# Fitting a nanobody to protein S100-G

How do you grip a surface that is greasy in the middle and polar at the edge? This site on S100-G, a small mammalian calcium-binding protein, presents leucines and phenylalanines from helices and loops, bordered by serine, threonine, asparagine and glutamate. A binder has to cover the hydrocarbon while offering hydrogen bonds to the polar groups it takes away from water.

Here is the target sequence: MSAKKSPEEMKSIFQKYAAKEGDPNQLSKEELKLLIQSEFPSLLKASSTLDNLFKELDKNGDGEVSYEEFEVFFKKLSQ

And here is our starting nanobody: QVQLQESGGGLVQAGGSLRLSCAASGTIRGILFMGWYRQAPGKERELVAGILVGGTTDYADSVKGRFTISRDNAKNTVYLQMNSLKPEDTAVYYCAVLQLVLGEGLFGEDYWGQGTQVTVSS

Co-folded model of the target and the binder:
């Protein structure tokens, strides 16, 4: 929980959830919801908030989130 | 670690307006979500409006068209403009913030304000 996470650990977490169905380099909305519910606190577990988070991550609107989109979003957040 | 300062509550007549503000300060890492929840006596706390870092908003059905949430990322401040207020809007309004912590690991932290009373007289 308090341990630092490397870029490789972030990618590993992404791939863990993306590999459940379809392309292992893309997160579906359902895979993102599962990732967030498992890795992050309950405030964002409300269904509508997760839908909105997916919209912000899915910049090209194709219904999936690439690791690049995921990484850019979270790096920008911490600036 | 993060402190929330709420302001703007009070007593107002039905049909009136109020603007709530909530400023986050302290150890700011990355604020993903800011929002307003409310709790009336004898009822459960409910989300009124939320806004994500990218600007995407969400509203409870009961306030759509009347309330507007906005955020100033540079000031780490969220606002709730409440128009056309009704007696059923009477509640304690709580600011809530989700911060994502990346330097010590990947996890989120929830912060809550102490609440501000909004009372709408008929």
């Amino acid at each position: 929980m308090s341990a630092k996470k490397s870029p490789e650990e972030m990618k590993s977490i992404f791939q863990k959830y993306a590999a459940k169905e379809g392309d292992p380099n893309q997160l579906s909305k359902e895979e993102l919801k599962l990732l967030i519910q498992s890795e992050f606190p309950s405030l964002l577990k409300a269904s509508s908030t997760l839908d909105n988070l997916f919209k912000e991550l899915d910049k090209n609107g194709d219904g999936e989130v690439s690791y690049e989109e995921f990484e850019v979003f979270f790096k920008k957040l911490s600036q | 670690q993060v402190q929330l300062q709420e302001s703007g509550g009070g007593l107002v007549q039905a049909g009136g307006s109020l603007r709530l503000s909530c400023a986050a300060s302290g150890t700011i890492r990355g604020i993903l979500f800011m929002g307003w929840y409310r709790q009336a006596p004898g009822k459960e706390r409910e989300l009124v409006a939320g806004i994500l870092v990218g600007g995407t908003t969400d509203y409870a059905d009961s306030v759509k068209g009347r309330f507007t949430i906005s955020r100033d990322n540079a000031k780490n401040t969220v606002y709730l403009q409440m128009n056309s207020l009704k007696p059923e809007d009477t509640a304690v309004y709580y600011c809530a913030v989700l911060q994502l912590v990346l330097g010590e690991g990947l996890f989120g932290e929830d912060y809550w304000g102490q609440g501000t009373q909004v009372t709408v007289s008929s």

Both chains are numbered sequentially, without an antibody numbering scheme. Every structure we discuss, and every gain, loss or tie, is a computational estimate rather than a measurement.

In the starting model, the nanobody's CDR1 loop lies against the target's Leu43, Leu44, Phe73 and Leu77. CDR2 hydrogen-bonds to target Ser48, Asn52 and Glu56, while CDR3 covers target Phe40, Pro41 and Phe74. Mutations are always in the nanobody, and each variant is built on and compared with the best design so far, which we call the template.

## Leu32 to Pro and Phe33 to Tyr

We begin in CDR1, where Leu32 to Pro with Phe33 to Tyr is predicted to weaken binding greatly. In the template, Leu32 rests on target Leu44, Phe73 and Leu77, and Phe33 on target Leu43, Leu44 and Thr49. The variant cannot be placed reliably on the target. Proline constrains the backbone and tyrosine brings a hydroxyl into greasy surroundings, so either could be responsible.

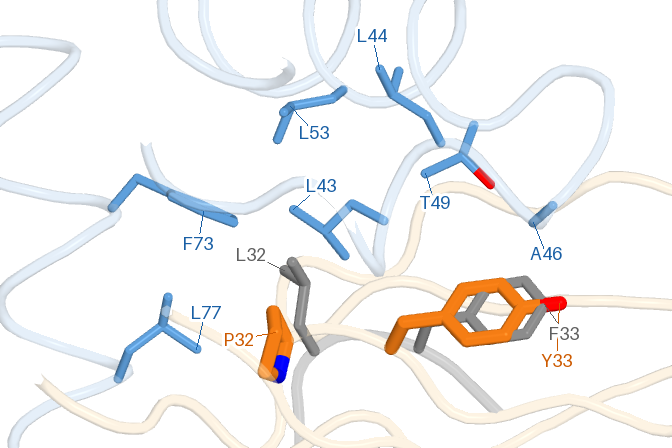
Leu32 to Pro and Phe33 to Tyr near target Leu43, Leu44, Phe73 and Leu77, with old side chains gray, new ones orange and target residues blue. Dashes in these pictures mark polar contacts in a single prediction; only those that persist from model to model count as bonds in the text.

## Val53 to Pro

In CDR2, Val53 to Pro is predicted to be neutral. Proline touches target Phe73 and Leu77 just as valine does, suggesting that either compact nonpolar side chain can do this job. With nothing gained, the template keeps valine.

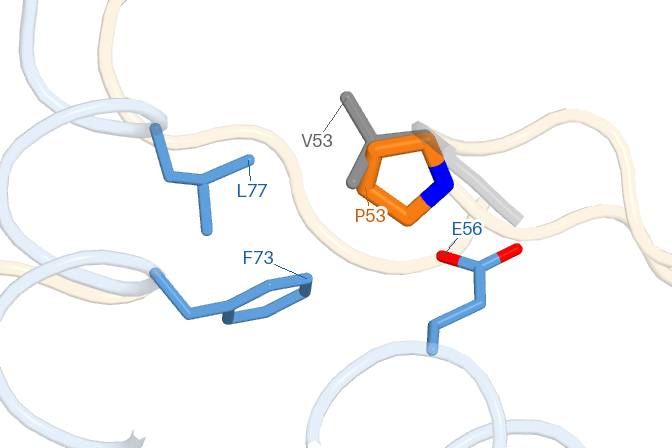
Val53 to Pro beside target Glu56, Phe73 and Leu77.

## Leu52 to Arg and Thr56 to Asn

Also in CDR2, Leu52 to Arg with Thr56 to Asn scores far below the template. Leu52 lies against target Asn52, Leu53 and Glu56, while Thr56 hydrogen-bonds to that glutamate through both backbone and side chain. The variant yields no dependable model of the complex. Arginine may be too long and polar for leucine's place, even with an acid nearby, but asparagine could also disturb the hydrogen bonds.

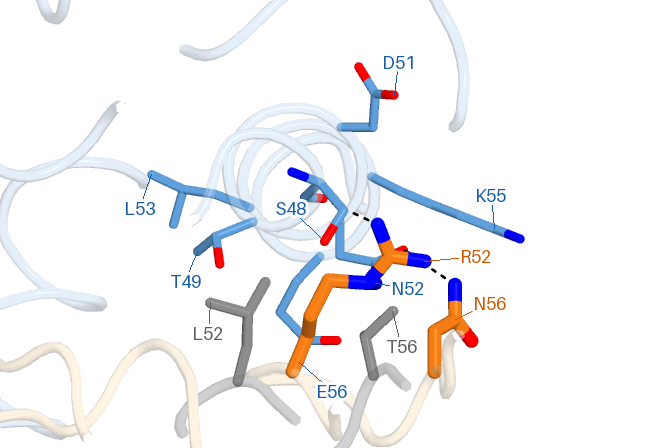
Leu52 to Arg and Thr56 to Asn near target Asn52, Leu53 and Glu56.

## Thr56 to Pro

On its own, the CDR2 mutation Thr56 to Pro is expected to reduce affinity. Its position on the target becomes uncertain, so we must reason from the old contacts. Proline has neither a backbone NH nor a hydroxyl, and so probably cannot replace threonine's hydrogen bonds to target Glu56.

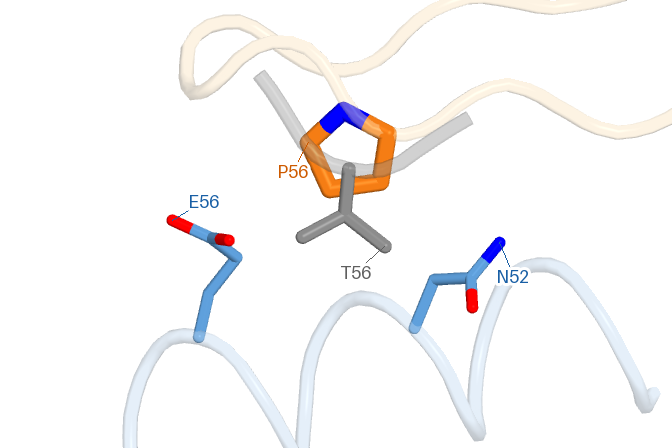
Thr56 to Pro beside target Asn52 and Glu56.

## Leu52 to Ile and Gly103 to Ser

Combining Leu52 to Ile in CDR2 with Gly103 to Ser in CDR3 is predicted to be strongly deleterious. No trustworthy binding arrangement emerges. Isoleucine branches closer to the backbone than leucine and may fit poorly against target Asn52 and Leu53. Gly103 has no persistent target contact, but its flexibility could matter to the loop.

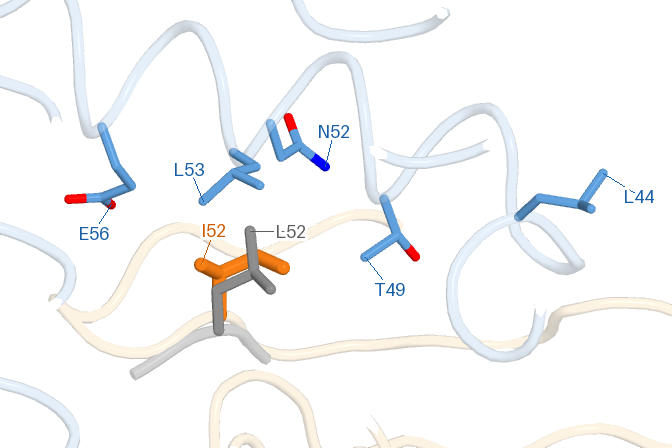
Leu52 to Ile among target Thr49, Asn52, Leu53 and Glu56.

## Leu52 to Thr and Glu104 to Asp

Leu52 to Thr, paired with Glu104 to Asp in CDR3, is expected to reduce affinity sharply. Again the complex is too uncertain to read. Glu104 only grazes target Lys4, whereas threonine offers less hydrocarbon to target Leu53 than leucine does. Taken together, the replacements at binder position 52 suggest that leucine's shape matters, although each comes with a second mutation.

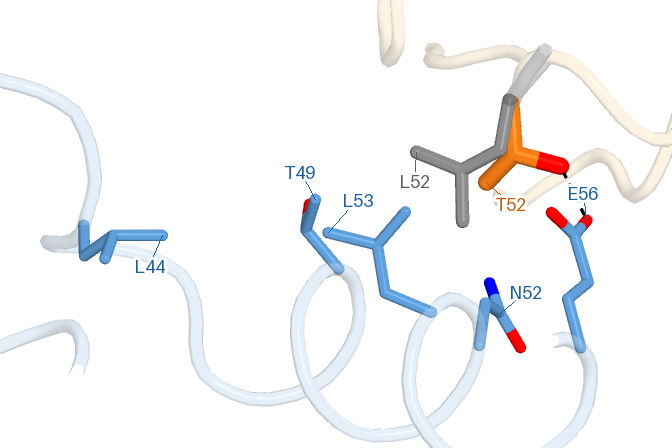
Leu52 to Thr near target Thr49, Asn52, Leu53 and Glu56.

## Leu106 to Phe and Phe107 to His

Within CDR3, Leu106 to Phe with Phe107 to His is predicted to strengthen binding greatly. Leu106 touches target Lys5 and Phe40, whereas the new phenylalanine settles among target Ile13, Phe40, Phe70 and Phe74. Position 107 makes only glancing contact before and after, and the binder's Arg29 now meets target Gln79. An aromatic ring filling a hydrophobic pocket is a plausible explanation, though histidine's share is not isolated. Both mutations enter the template.

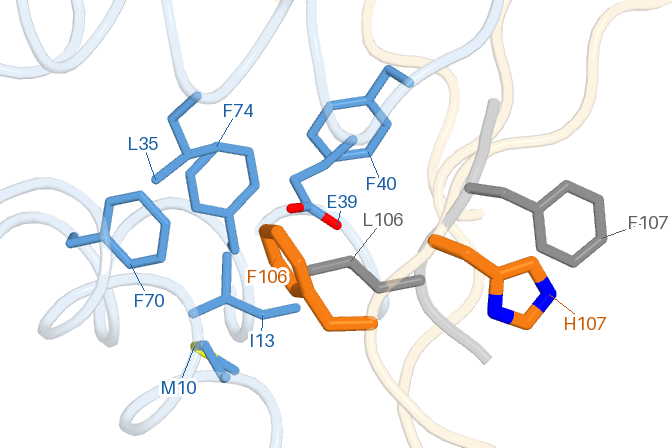
Leu106 to Phe and Phe107 to His with target Ile13, Phe40, Phe70 and Phe74.

## Gly30 to Trp and Gly54 to His

The variant with Gly30 to Trp in CDR1 and Gly54 to His in CDR2 scores far below the new template. Both glycines hydrogen-bond through their backbones, Gly30 to the backbone of target Leu77 and Gly54 to target Glu56. With rings in their place, no convincing complex forms in the model. Such close backbone approaches may leave little room for bulk.

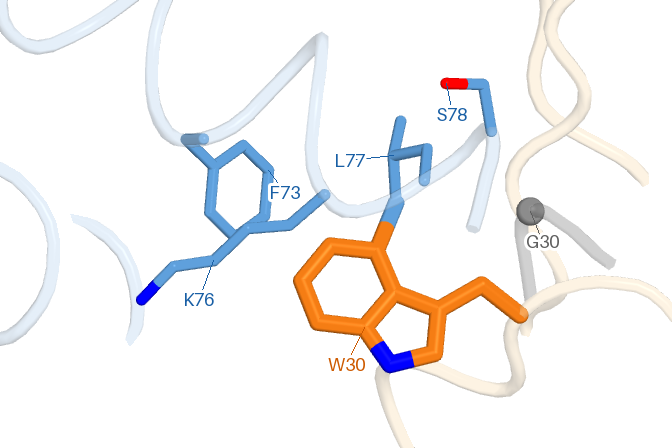
Gly30 to Trp near target Phe73, Lys76, Leu77 and Ser78.

## Phe106 to Tyr

Phe106 to Tyr adds just one hydroxyl to CDR3, and it is predicted to weaken binding substantially. The ring loses target Ile13, Phe70 and Phe74 and instead lies against Lys5, Met10 and Phe40. A new backbone hydrogen bond to target Lys5 evidently does not compensate. We can infer that the pocket has no comfortable place for the hydroxyl.

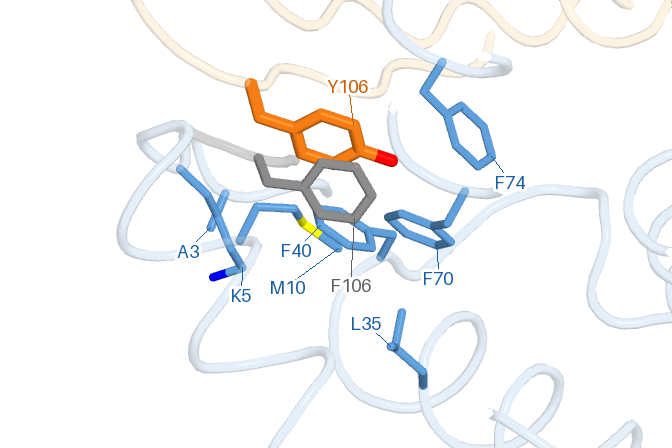
Phe106 to Tyr with target Lys5, Met10, Phe40, Phe70 and Phe74.

## Glu104 to Asp and Phe106 to Ser

Staying in CDR3, Glu104 to Asp with Phe106 to Ser is predicted to be deleterious. Position 104 loses a faint contact with target Lys5, serine merely brushes target Phe40, and the binder's Arg29 leaves target Gln79. An emptied pocket is the likelier cause. Like tyrosine, serine fails to reproduce phenylalanine's nonpolar fit.

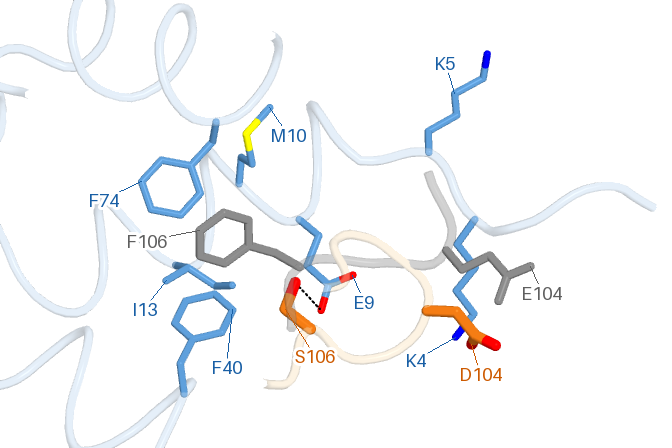
Phe106 to Ser and Glu104 to Asp near target Lys5, Ile13, Phe40 and Phe74.

## Thr56 to Ser and Glu104 to Gly

Thr56 to Ser in CDR2, together with Glu104 to Gly in CDR3, is expected to enhance affinity. Serine keeps both the backbone and side-chain hydrogen bonds to target Glu56 and still touches target Asn52, though it no longer packs against the glutamate. Glycine gives up the fleeting contact with target Lys5. These contacts do not explain the gain, and we cannot assign it to either mutation. Both are carried forward.

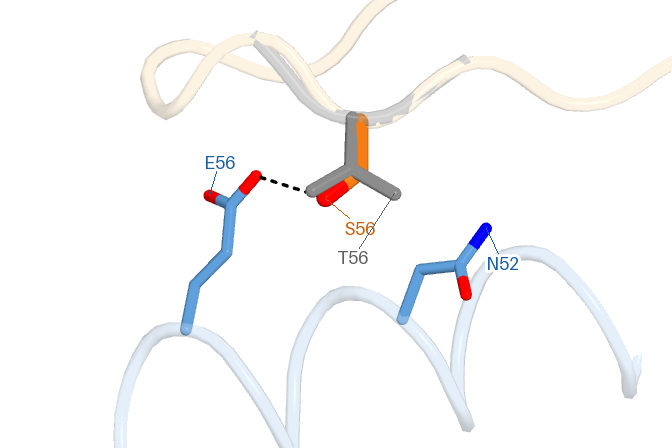
Thr56 to Ser beside target Asn52 and Glu56.

## Leu100 to Val

Shortening a CDR3 side chain with Leu100 to Val is predicted to be beneficial. Valine retains leucine's partners, target Phe40, Phe74 and Leu77. Meanwhile the binder's Leu32 gains contact with target Leu53, and its Leu102 with target Phe74. Perhaps the smaller side chain lets the surrounding loops settle closer. Valine joins the template.

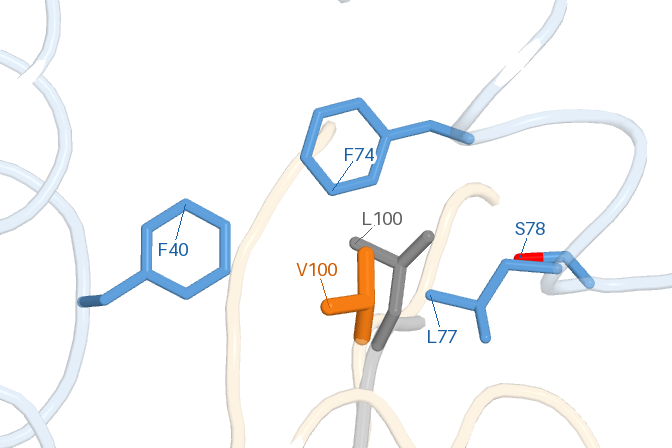
Leu100 to Val against target Phe40, Phe74 and Leu77.

## Leu98 to Arg and His107 to Tyr

Leu98 to Arg with His107 to Tyr, both in CDR3, scores below the template. Leu98 covers target Phe40, Pro41 and Leu44. Arginine hydrogen-bonds to the Phe40 backbone and touches Phe40 and Leu43, but lets go of Pro41 and Leu44. Tyrosine stays peripheral, as histidine is. CDR1 also loses contacts with target Leu53, Leu77 and Gln79, so a charge in this greasy patch may shift the whole nanobody, although tyrosine could contribute.

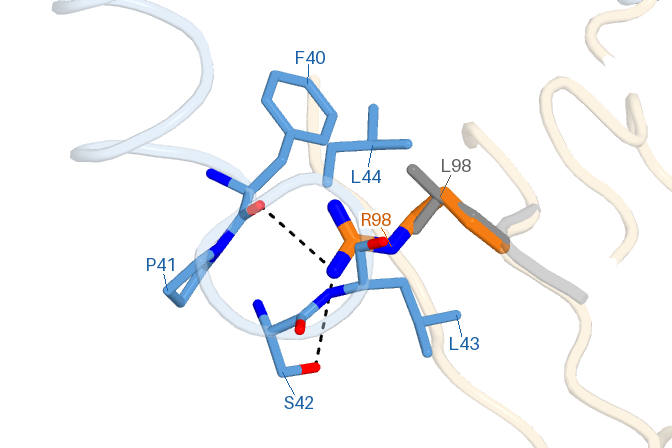
Leu98 to Arg near target Phe40, Pro41, Leu43 and Leu44.

## Gly30 to Met and Thr57 to Ser

A large loss of affinity is predicted for Gly30 to Met in CDR1 with Thr57 to Ser in CDR2. Methionine reaches target Phe73, Phe74 and Leu77, but glycine's backbone hydrogen bond disappears. So does the backbone bond from position 57 to target Asn52. The binder's Leu32 comes off target Leu77, its Arg29 leaves Gln79, and its Phe106 loses a backbone bond that the template makes with target Glu8. The added hydrophobic contact seems to come at the expense of the existing fit.

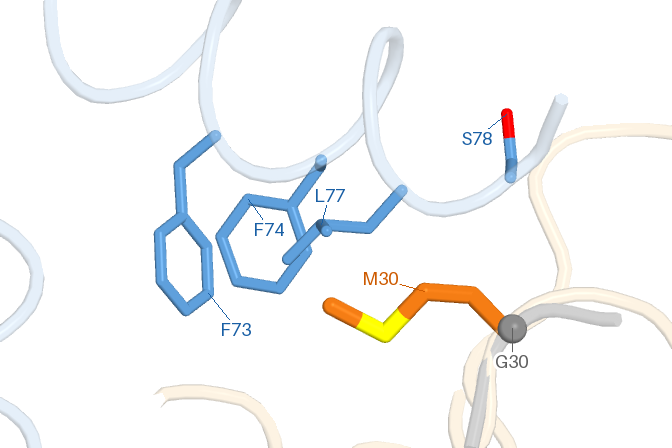
Gly30 to Met with target Phe73, Phe74 and Leu77.

## Arg29 to Asn and Gly30 to Leu

In CDR1, Arg29 to Asn with Gly30 to Leu is expected to reduce affinity markedly. Asparagine loses target Gln79, and leucine trades glycine's backbone bond for side-chain contact with target Phe74 and Leu77. The binder's Leu102 gains target Ser6 but loses Phe74, while Leu32 and Phe106 lose the same contacts as in the methionine variant. The recurring pattern suggests that a large side chain at position 30 displaces its neighbors, though it is never tested alone.

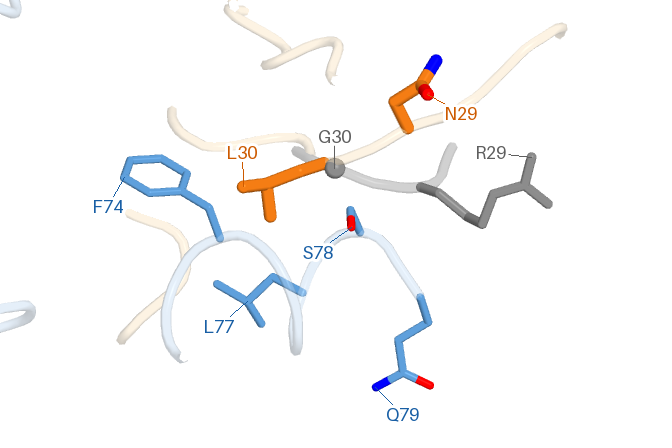
Gly30 to Leu and Arg29 to Asn near target Phe74, Leu77 and Gln79.

## Asp58 to Leu and Gly108 to Leu

Asp58 to Leu in CDR2 with Gly108 to Leu in CDR3 is predicted to be highly deleterious. Asp58 hydrogen-bonds to target Ser48 and Thr49, and Gly108 skims target Glu39, Phe40 and Pro41. The variant has no well-defined position on the target. Leucine cannot make aspartate's side-chain hydrogen bonds, and at position 108 it may also crowd the loop.

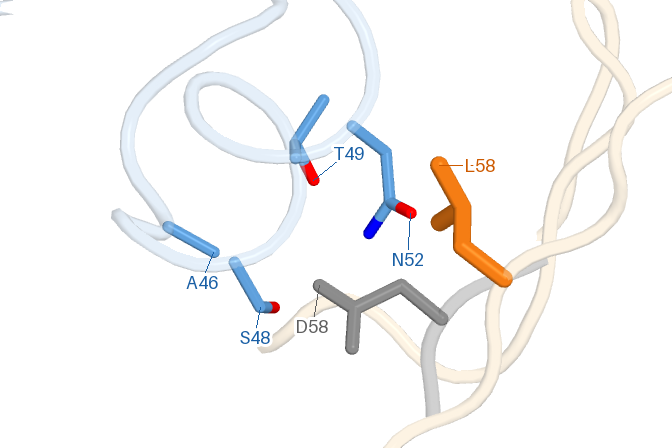
Asp58 to Leu beside target Ser48, Thr49 and Asn52.

## Gly55 to Phe

The single CDR2 mutation Gly55 to Phe is predicted to weaken binding. The ring leans on target Glu56, replacing glycine's backbone hydrogen bond. The binder's Gly54 and Ser56 lose their backbone bonds to that glutamate too, and Leu52 loses contact with it. Glycine probably allows the turn to wrap around the carboxylate.

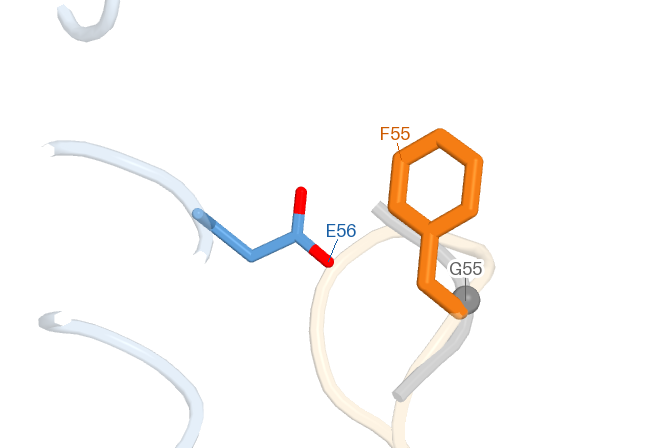
Gly55 to Phe beside target Glu56.

## What this target wants from a binder

The best design carries Thr56 to Ser, Leu100 to Val, Glu104 to Gly, Leu106 to Phe and Phe107 to His. It scores far above the starting nanobody, and its modelled interface is confidently placed.

Its sequence is: QVQLQESGGGLVQAGGSLRLSCAASGTIRGILFMGWYRQAPGKERELVAGILVGGSTDYADSVKGRFTISRDNAKNTVYLQMNSLKPEDTAVYYCAVLQVVLGGGFHGEDYWGQGTQVTVSS

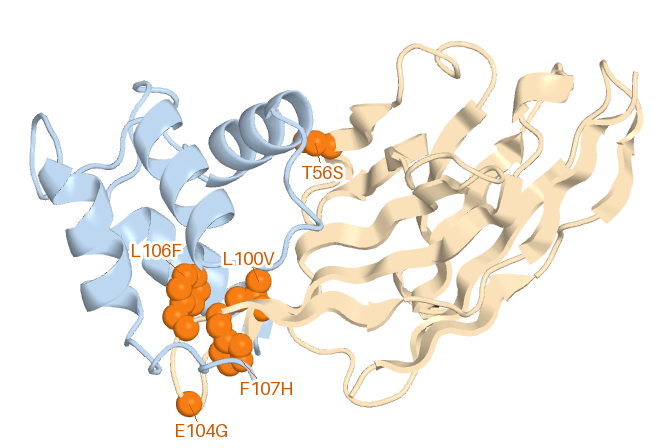
The final complex, with the target pale blue, the nanobody pale orange and side chains that differ from the start as orange spheres.

The predictions favor closely fitted nonpolar side chains across the center of the site. Phenylalanine at binder position 106 fills the pocket formed by target Met10, Ile13, Phe40, Phe70 and Phe74, and valine is preferred to leucine at 100. The binder's Leu32, Phe33, Leu52, Val53, Leu98 and Leu102 extend this cover, with proline tolerated at 53. Its Tyr37, Asp110 and Trp112 meet target Leu43, though they remain untested.

At the edges, the predictions favor preserving hydrogen bonds. The binder's Gly54, Gly55 and Ser56 hold target Glu56, its Thr57 and Asp58 engage target Asn52, Ser48 and Thr49, and its Gly30 meets the backbone of target Leu77.

They argue against a hydroxyl at binder position 106, proline at 56 and a bulky ring at 55. More tentatively, because the evidence comes from paired mutations, they discourage enlarging Gly30, replacing Leu52 or Asp58, and putting a charge at 98. On this surface, a new contact appears to help only if the surrounding fit survives.